Nanobody variants against programmed cell death protein 5

Target, programmed cell death protein 5: MADEELEVLRKQRLAELQAKHGDPGDAAQQEAKQREAEMRNSILAQVLDQSARARLSNLALVKPEKSKTVENYLIQMARYGQLSGKVSEQGLIEILEKVSQQTEKKTTVKFSRRRVMDSDEDDDY

Starting nanobody, numbered sequentially along the chain: EVQLVESGGGLVQPGRSLTLSCAASGFLSGSSVLTWYRQAPGKQRELVAFIIAGLTQYADSVKGRFTISRDNAKNSIYLQMNSLRPEDTALYYCAADLFGSYVPDDDYVYWGQGTQVTVSS

The predicted pose of the binder on its target:
Amino acid sequence: MADEELEVLRKQRLAELQAKHGDPGDAAQQEAKQREAEMRNSILAQVLDQSARARLSNLALVKPEKSKTVENYLIQMARYGQLSGKVSEQGLIEILEKVSQQTEKKTTVKFSRRRVMDSDEDDDY
Amino acid sequence: EVQLVESGGGLVQPGRSLTLSCAASGFLSGSSVLTWYRQAPGKQRELVAFIIAGLTQYADSVKGRFTISRDNAKNSIYLQMNSLRPEDTALYYCAADLFGSYVPDDDYVYWGQGTQVTVSS
């Protein structure tokens, strides 16, 4: 029956959507979640040099939302061919500073007092 | 579920400016990828600009002339178009990708209906 074929297609689509939302406990959903994570990591390895990738991995442990935002930006840059080469650690730091500016309030007191010439991202709370 | 409604299109003379708006209903996270596309008659849809948390990128053909921005308080995305040329004539779409997927044919990518921009003397 056409209804059975449609139901199979709907179940497959639902599992894919649940995997993207991170539903746990289903083997098929966990495999889809792992494939998505492997795909994202593969893209990030292609677009970041080794130092930048290490910095982003460390950021993901401390600030996962900021890390995800930057990952999505880099993935879209790769998708649209906007990267001419791998992003360096300095390039990643610049991207992270822009993200922090978008999430800061208008007060500038923290910004001006804590900056040093070569500060890393952890100091840029 | 997100719905997107574009506005601000119209007929303008070359060299003039126009601002497009895209009003979103529904939740857009800071990690959502918000994009303006355009499609001219007889051509494929092409990227104009995208924004994610203040990070922006532009197609080479519009870089320096167009600016994408987001107003979180109004849940809206804007495209400021300066120095318009006849080749900018197209139907302009906004799109929202809530999870930043590399494959954008996901059920979580939402599209507006589009707004027409015509640049003619």
């Amino acid at each position: 029956m056409a209804d059975e074929e449609l139901e199979v297609l709907r179940k497959q689509r639902l599992a894919e959507l649940q995997a993207k939302h991170g539903d746990p406990g289903d083997a098929a959903q966990q495999e889809a979640k792992q494939r998505e994570a492997e795909m994202r990591n593969s893209i990030l390895a292609q677009v970041l040099d080794q130092s930048a990738r290490a910095r982003l991995s460390n950021l993901a442990l401390v600030k996962p939302e900021k890390s995800k935002t930057v990952e999505n930006y880099l993935i879209q840059m790769a998708r649209y061919g906007q990267l001419s080469g791998k992003v360096s650690e300095q390039g990643l730091i610049e991207i992270l500073e822009k993200v922090s500016q978008q999430t800061e309030k208008k007060t500038t007191v923290k910004f001006s007092r804590r900056r040093v010439m070569d500060s890393d991202e952890d100091d840029d709370y | 579920e997100v719905q997107l409604v574009e506005s601000g299109g119209g007929l303008v003379q070359p060299g003039r400016s126009l601002t497009l708006s895209c009003a979103a209903s529904g939740f857009l996270s800071g990690s959502s990828v918000l994009t303006w596309y355009r499609q001219a008659p007889g051509k494929q849809r092409e990227l104009v600009a995208f924004i994610i948390a203040g990070l922006t990128q532009y197609a080479d053909s519009v870089k320096g002339r167009f600016t994408i921005s987001r107003d979180n308080a109004k849940n809206s995305i804007y495209l400021q178009m300066n120095s318009l040329r006849p080749e900018d004539t197209a139907l302009y779409y906004c799109a929202a990708d809530l999870f930043g997927s590399y494959v954008p044919d996901d059920d979580y990518v939402y599209w507006g209906q589009g707004t027409q921009v015509t640049v003619s003397s």

All structures and binding outcomes described here were predicted computationally, and none was measured in an assay.

1. The first step introduced V33L/P104Q/D107E into the nanobody. V33 in CDR1 lay against target Q76; in CDR3, P104 grazed target R79 and D107 had no stable contact. The variant scored about level with the starting design, which remained the parent sequence, the best so far. L33 still met target Q76 and Q104 brushed target E36, while the binder shifted and its F50 left target Y80. Position 33 apparently had room for a slightly larger aliphatic group.

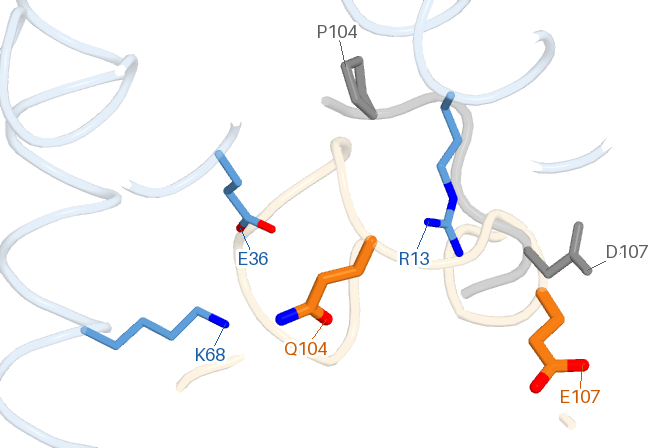
P104Q/D107E near target R13, E36 and K68, with the earlier binder overlaid on the new pose (old side chains gray, new orange, target residues blue). Dashes in these pictures mark polar contacts in a single prediction; the text counts only contacts that most of the models share.

2. In V33Y/Y58N/Y102N, the V33 change accompanied replacement of Y58 (CDR2), which grazed target Q82, and Y102 (CDR3), which rested on target I43, I75 and R79. Predicted binding diminished sharply. No reliable complex emerged, so contacts could not distinguish crowding at position 33 from loss of either tyrosine.

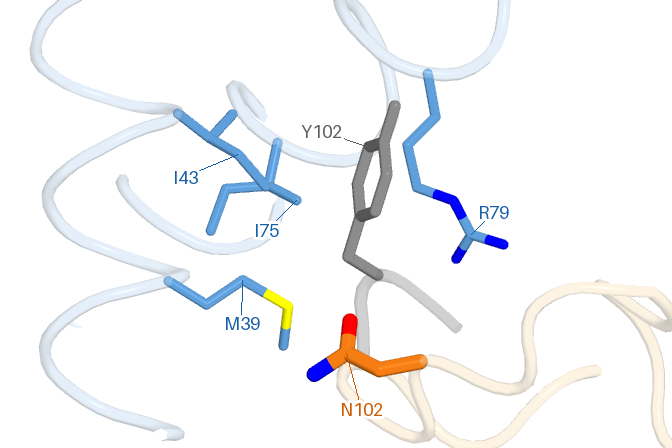
Y102N with target M39, I43, I75 and R79.

3. G30D/S32T/Q57N altered CDR1, where G30 skimmed target T69 and S32 had no steady partner, and CDR2, where Q57 lay against target M77. The variant scored far above the parent sequence and replaced it. D30 formed a salt bridge with target K106, N57 touched target Q82 as well as M77, and T32 remained unengaged. In the shifted pose, binder F99 and G100 gained backbone hydrogen bonds to target N72 and Q76, respectively. Charge pairing and better seating of CDR3 plausibly helped, although no substitution was tested alone.

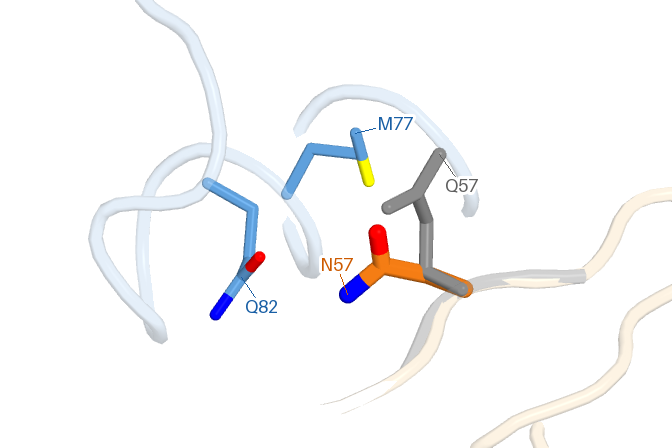
Q57N with target M77 and Q82, the earlier binder overlaid on the new pose.

4. F99G/Y102F/P104V fell within CDR3. F99 made a backbone hydrogen bond to target N72, Y102 covered target I43, I75, A78 and R79, and P104 also leaned on R79. This combination scored below the parent sequence. G99 and V104 had no lasting contacts, and F102 lay on target M39, I43 and I75. Backbone bonds from binder G100 and S101 to target Q76 disappeared, though S101 gained one to target R79. Adding glycine and removing proline may have loosened the loop.

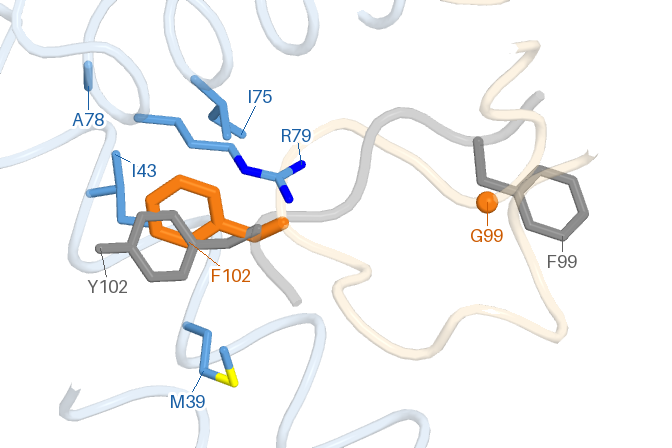
F99G/Y102F with target M39, I43, I75, A78 and R79.

5. Y102R/D105Y/D106L replaced the same tyrosine and two CDR3 aspartates, of which D105 brushed target L17 and D106 had no steady contact. The substitutions were predicted to diminish binding greatly. Y105 reached target L17 and A32, and L106 met target L14 and L17, but R102 disengaged and binder F99 and G100 lost their backbone bonds to target N72 and Q76. The new hydrophobic contacts seemingly could not offset exchanging a ring for a charge at a largely nonpolar patch bordered by target R79.

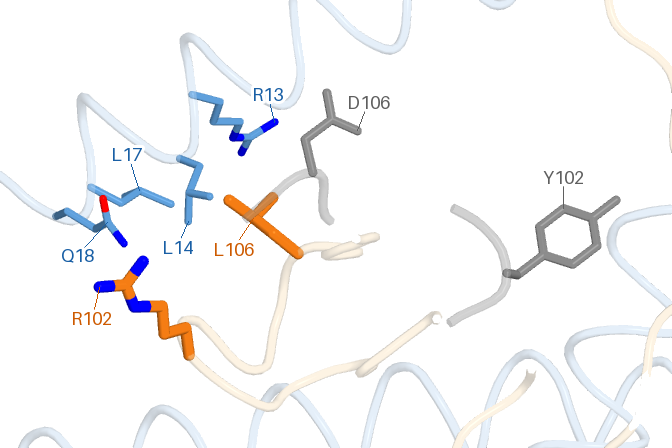
Y102R/D106L with target R13, L14, L17 and Q18, the earlier binder overlaid on the new pose.

6. The next step was A53V/L55W/V103M. In CDR2, A53 lightly touched target T69, K98, V99 and Q102, and L55 nestled against target Y73, I95, K98 and V99; V103 in CDR3 grazed target M39. The result scored far below the parent sequence. V53 pressed on target Q102, W55 kept the leucine's partners except target V99, and M103 remained peripheral. Extra bulk in CDR2 may have displaced the binder, which again lost the F99 and G100 bonds to target N72 and Q76.

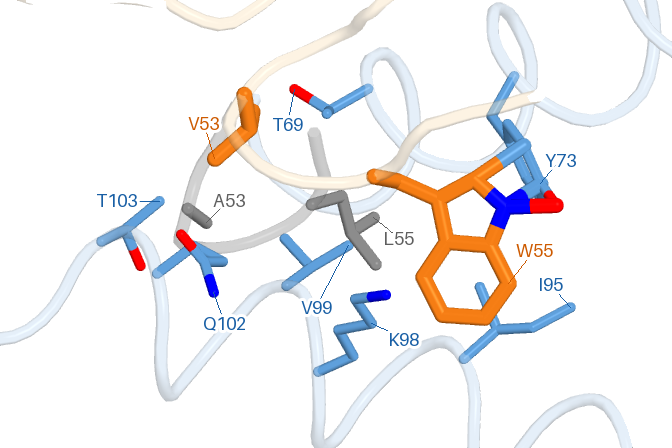
A53V/L55W with target Y73, I95, K98, V99 and Q102.

7. I52Y/Y102W enlarged I52 in CDR2, which sat on target N72 and Y73, and the CDR3 ring beside target I43 and I75. Predicted binding was greatly diminished. Y52 added contact with target T69 and a hydrogen bond to target N72, while W102 lay on target R40 and I75. Despite gains elsewhere, the repositioned binder lost hydrogen bonds from its S31 to target N72 and from framework Y37 to target Y80, suggesting that the larger rings fitted poorly.

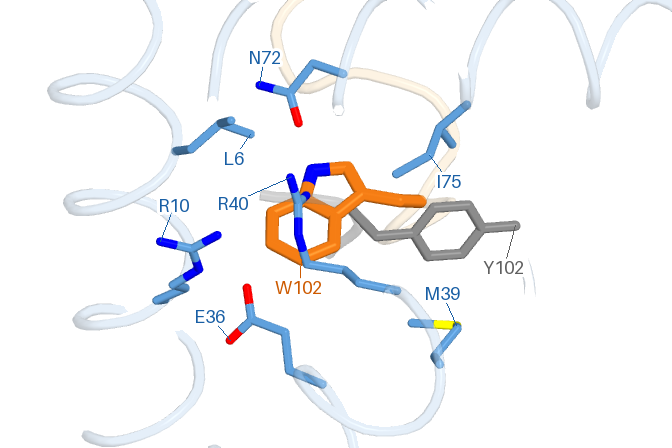
Y102W with target E36, M39, R40, N72 and I75.

8. Before S31N/F99T/V103R, S31 in CDR1 touched target T69, both S31 and F99 made backbone bonds to target N72, and V103 skimmed target M39. The variant scored below the parent sequence. N31 kept its backbone bond, touched target K68 and hydrogen-bonded to target E65 and T69. However, T99 made only glancing contacts, R103 made no steady ones, and binder G100 and S101 lost their backbone bonds to target Q76. Losses in CDR3 probably outweighed gains in CDR1.

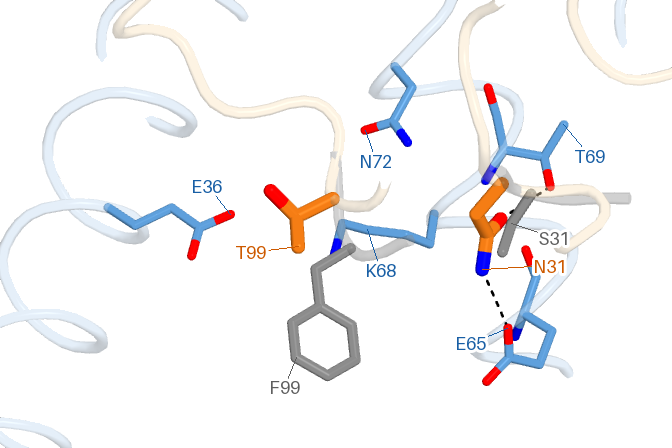
S31N/F99T with target E36, E65, K68, T69 and N72.

9. S31D/V33G/G100P changed S31, beside target T69 and N72; V33, on target Q76; and G100, whose backbone bonded to target R40 and Q76. Predicted binding was essentially unchanged, and the parent sequence was kept. D31 only grazed target T69, G33 lost contact, P100 rested on target Q76, and binder F99 lost its backbone bond. The shifted pose may have compensated through a salt bridge from binder D97 to target R79 and new contacts from binder L47 and T56.

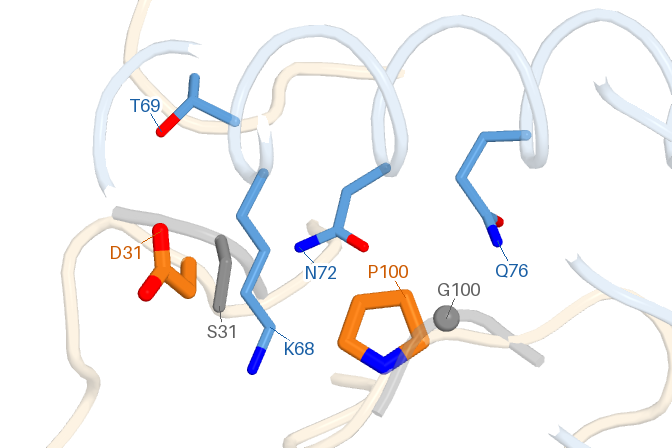
S31D/G100P with target K68, T69, N72 and Q76.

10. F50E/I52T/Y58L was confined to CDR2, where F50 spanned target Y73, Q76, M77 and Y80, I52 met target N72 and Y73, and Y58 brushed target Q82. It scored far below the parent sequence. The binder could not be placed reliably, so the cause was uncertain, but charged and polar groups were likely poor replacements for hydrophobic cover on this helix.

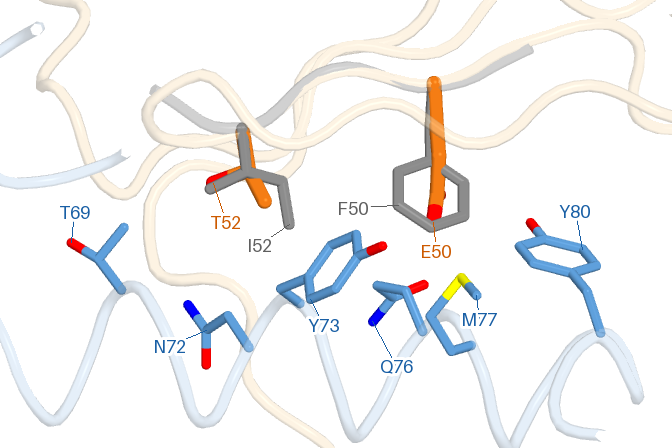
F50E/I52T overlaid on the earlier pose, with target N72, Y73, Q76, M77 and Y80.

11. S101K/V103I changed CDR3 residues S101, which made a backbone bond to target Q76, and V103, which only skimmed target M39. The pair was predicted to boost binding and was carried into the new parent sequence. K101 lay against target E36, and I103 made fuller contact with target M39. Lysine near an acidic residue and a longer hydrophobic group beside methionine could each have helped, although no salt bridge was modelled for K101.

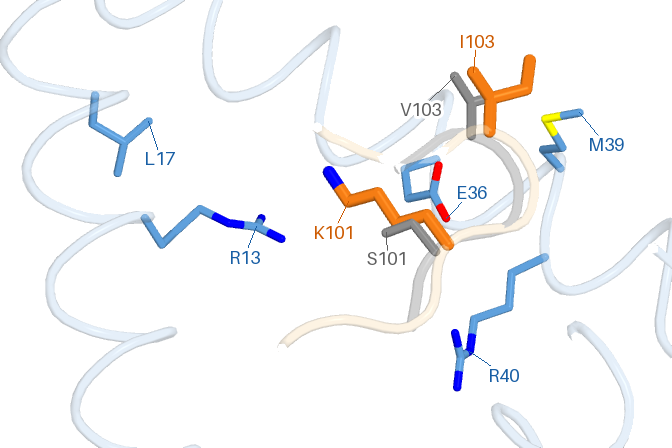
S101K/V103I with target R13, L17, E36, M39 and R40.

12. D30L/K101D/I103V replaced the binder residues that met target K106, E36 and M39, respectively. This step scored below the parent sequence. L30 touched target T103 in place of the salt bridge, D101 grazed target R40 and K68, and V103 lay on target E36, M39 and R40. The pose shifted, pairing binder D97 with target R79 but breaking the F99 and G100 backbone bonds. Giving up charge complementarity at positions 30 and 101 was a plausible cause.

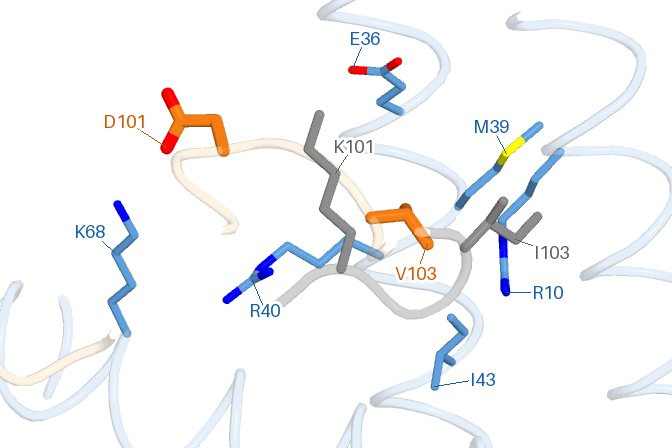
K101D/I103V with target E36, M39, R40 and K68, the earlier binder overlaid on the new pose.

13. A53V/L55Y/Y102L altered A53, lightly touching target T69, K98, V99 and Q102; L55, on target Y73, I95, K98 and V99; and Y102, on target M39, I43, I75, A78 and R79. Together they were predicted to diminish binding severely. No dependable pose was available to explain this, though crowding in CDR2, as suspected in step 6, and loss of the CDR3 ring were both possible.

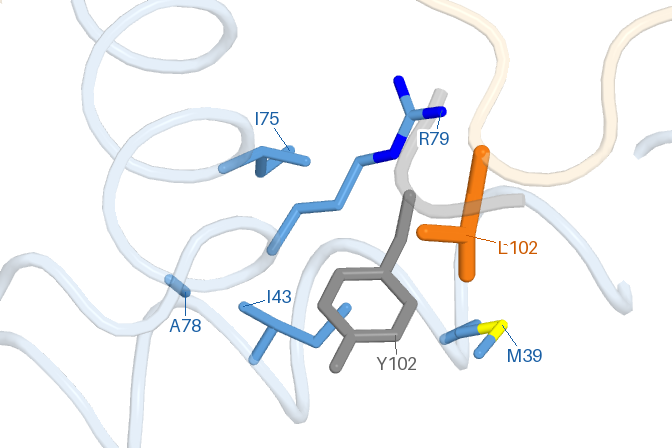
Y102L overlaid on the earlier pose, with target M39, I43, I75, A78 and R79.

14. S31I/V33W/F50W placed larger groups at S31, which contacted target K68, T69 and N72; V33, on target Q76; and F50, on target Y73, Q76, M77 and Y80. The variant scored far below the parent sequence. Its contacts could not be assigned with confidence, but two tryptophans facing the same stretch of helix may have exceeded the available space.

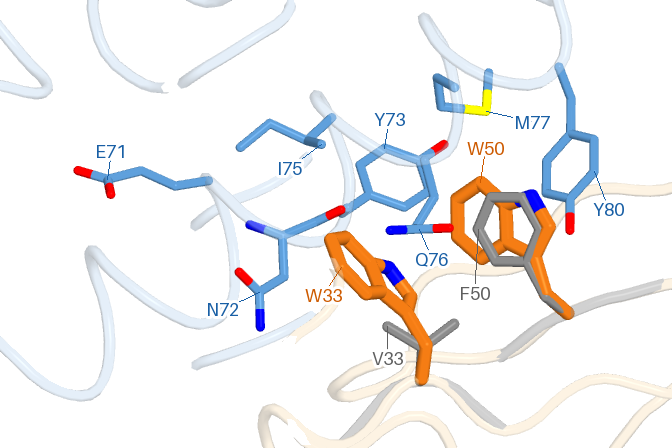
V33W/F50W overlaid on the earlier pose, with target N72, Y73, Q76, M77 and Y80.

15. D30V/S31T/Y102Q replaced the aspartate paired with target K106, the serine beside target K68, T69 and N72, and the tyrosine on the patch around target I43 and I75. Predicted binding diminished. T31 kept the serine's contacts, whereas V30 moved to target E65 and binder Q102 had no stable partner. The binder shifted and exchanged several other contacts. Loss of the D30 salt bridge and aromatic packing probably mattered more than the conservative change at position 31.

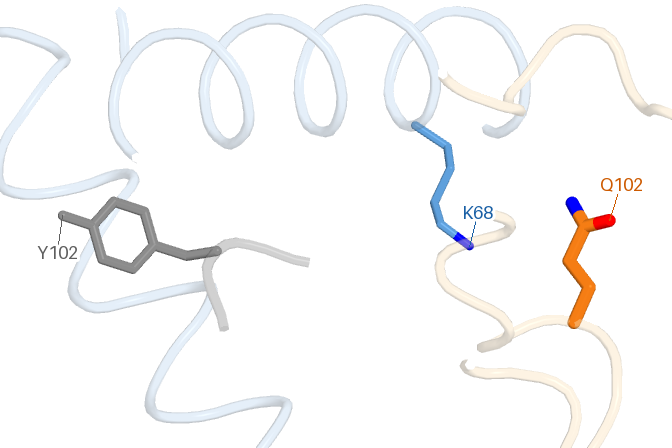
Y102Q with target K68, the earlier binder overlaid on the new pose.

The best design came from step 11, carried G30D/S32T/Q57N/S101K/V103I and scored far above the starting nanobody, with a confidently predicted interface.

Final sequence: EVQLVESGGGLVQPGRSLTLSCAASGFLSDSTVLTWYRQAPGKQRELVAFIIAGLTNYADSVKGRFTISRDNAKNSIYLQMNSLRPEDTALYYCAADLFGKYIPDDDYVYWGQGTQVTVSS

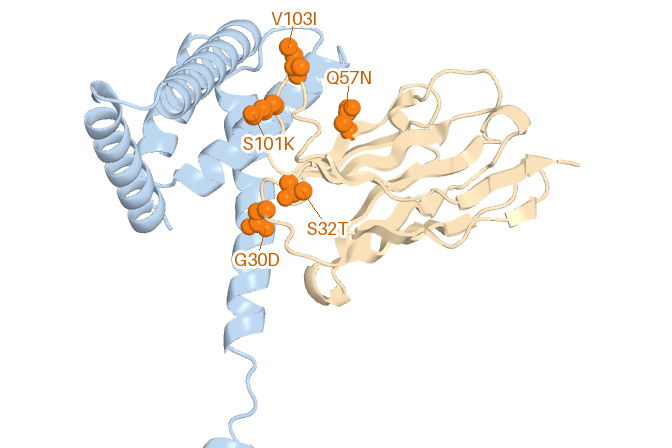
The final complex, with the target pale blue, the binder pale orange and side chains differing from the start shown as orange spheres.

Overall, the predictions favored hydrophobic cover of the target helix from N72 to Y80, supplied by binder V33, L47, F50 and I52. Binder Y37 hydrogen-bonded to target Y80, and L55 bridged target Y73 to I95, K98 and V99. Tyrosine appeared preferred at binder position 102, against target M39, I43, I75, A78 and R79: every variant replacing it scored lower, though each carried other substitutions.

Around this core, the favored binder had an acidic residue at 30 for target K106, asparagine at 57 for target M77 and Q82, lysine at 101 beside target E36, and isoleucine at 103 on target M39. These arrived in groups, so their separate contributions remained unresolved. Backbone bonds from binder S31, F99 and G100 to target N72 and Q76 also supported the interface, although step 9 suggested that other contacts could replace them. The predictions disfavored combinations that put bulkier aromatics at binder positions 33, 50, 52 or 55, made 50 and 52 polar, or removed the charge at 30 or the ring at 99.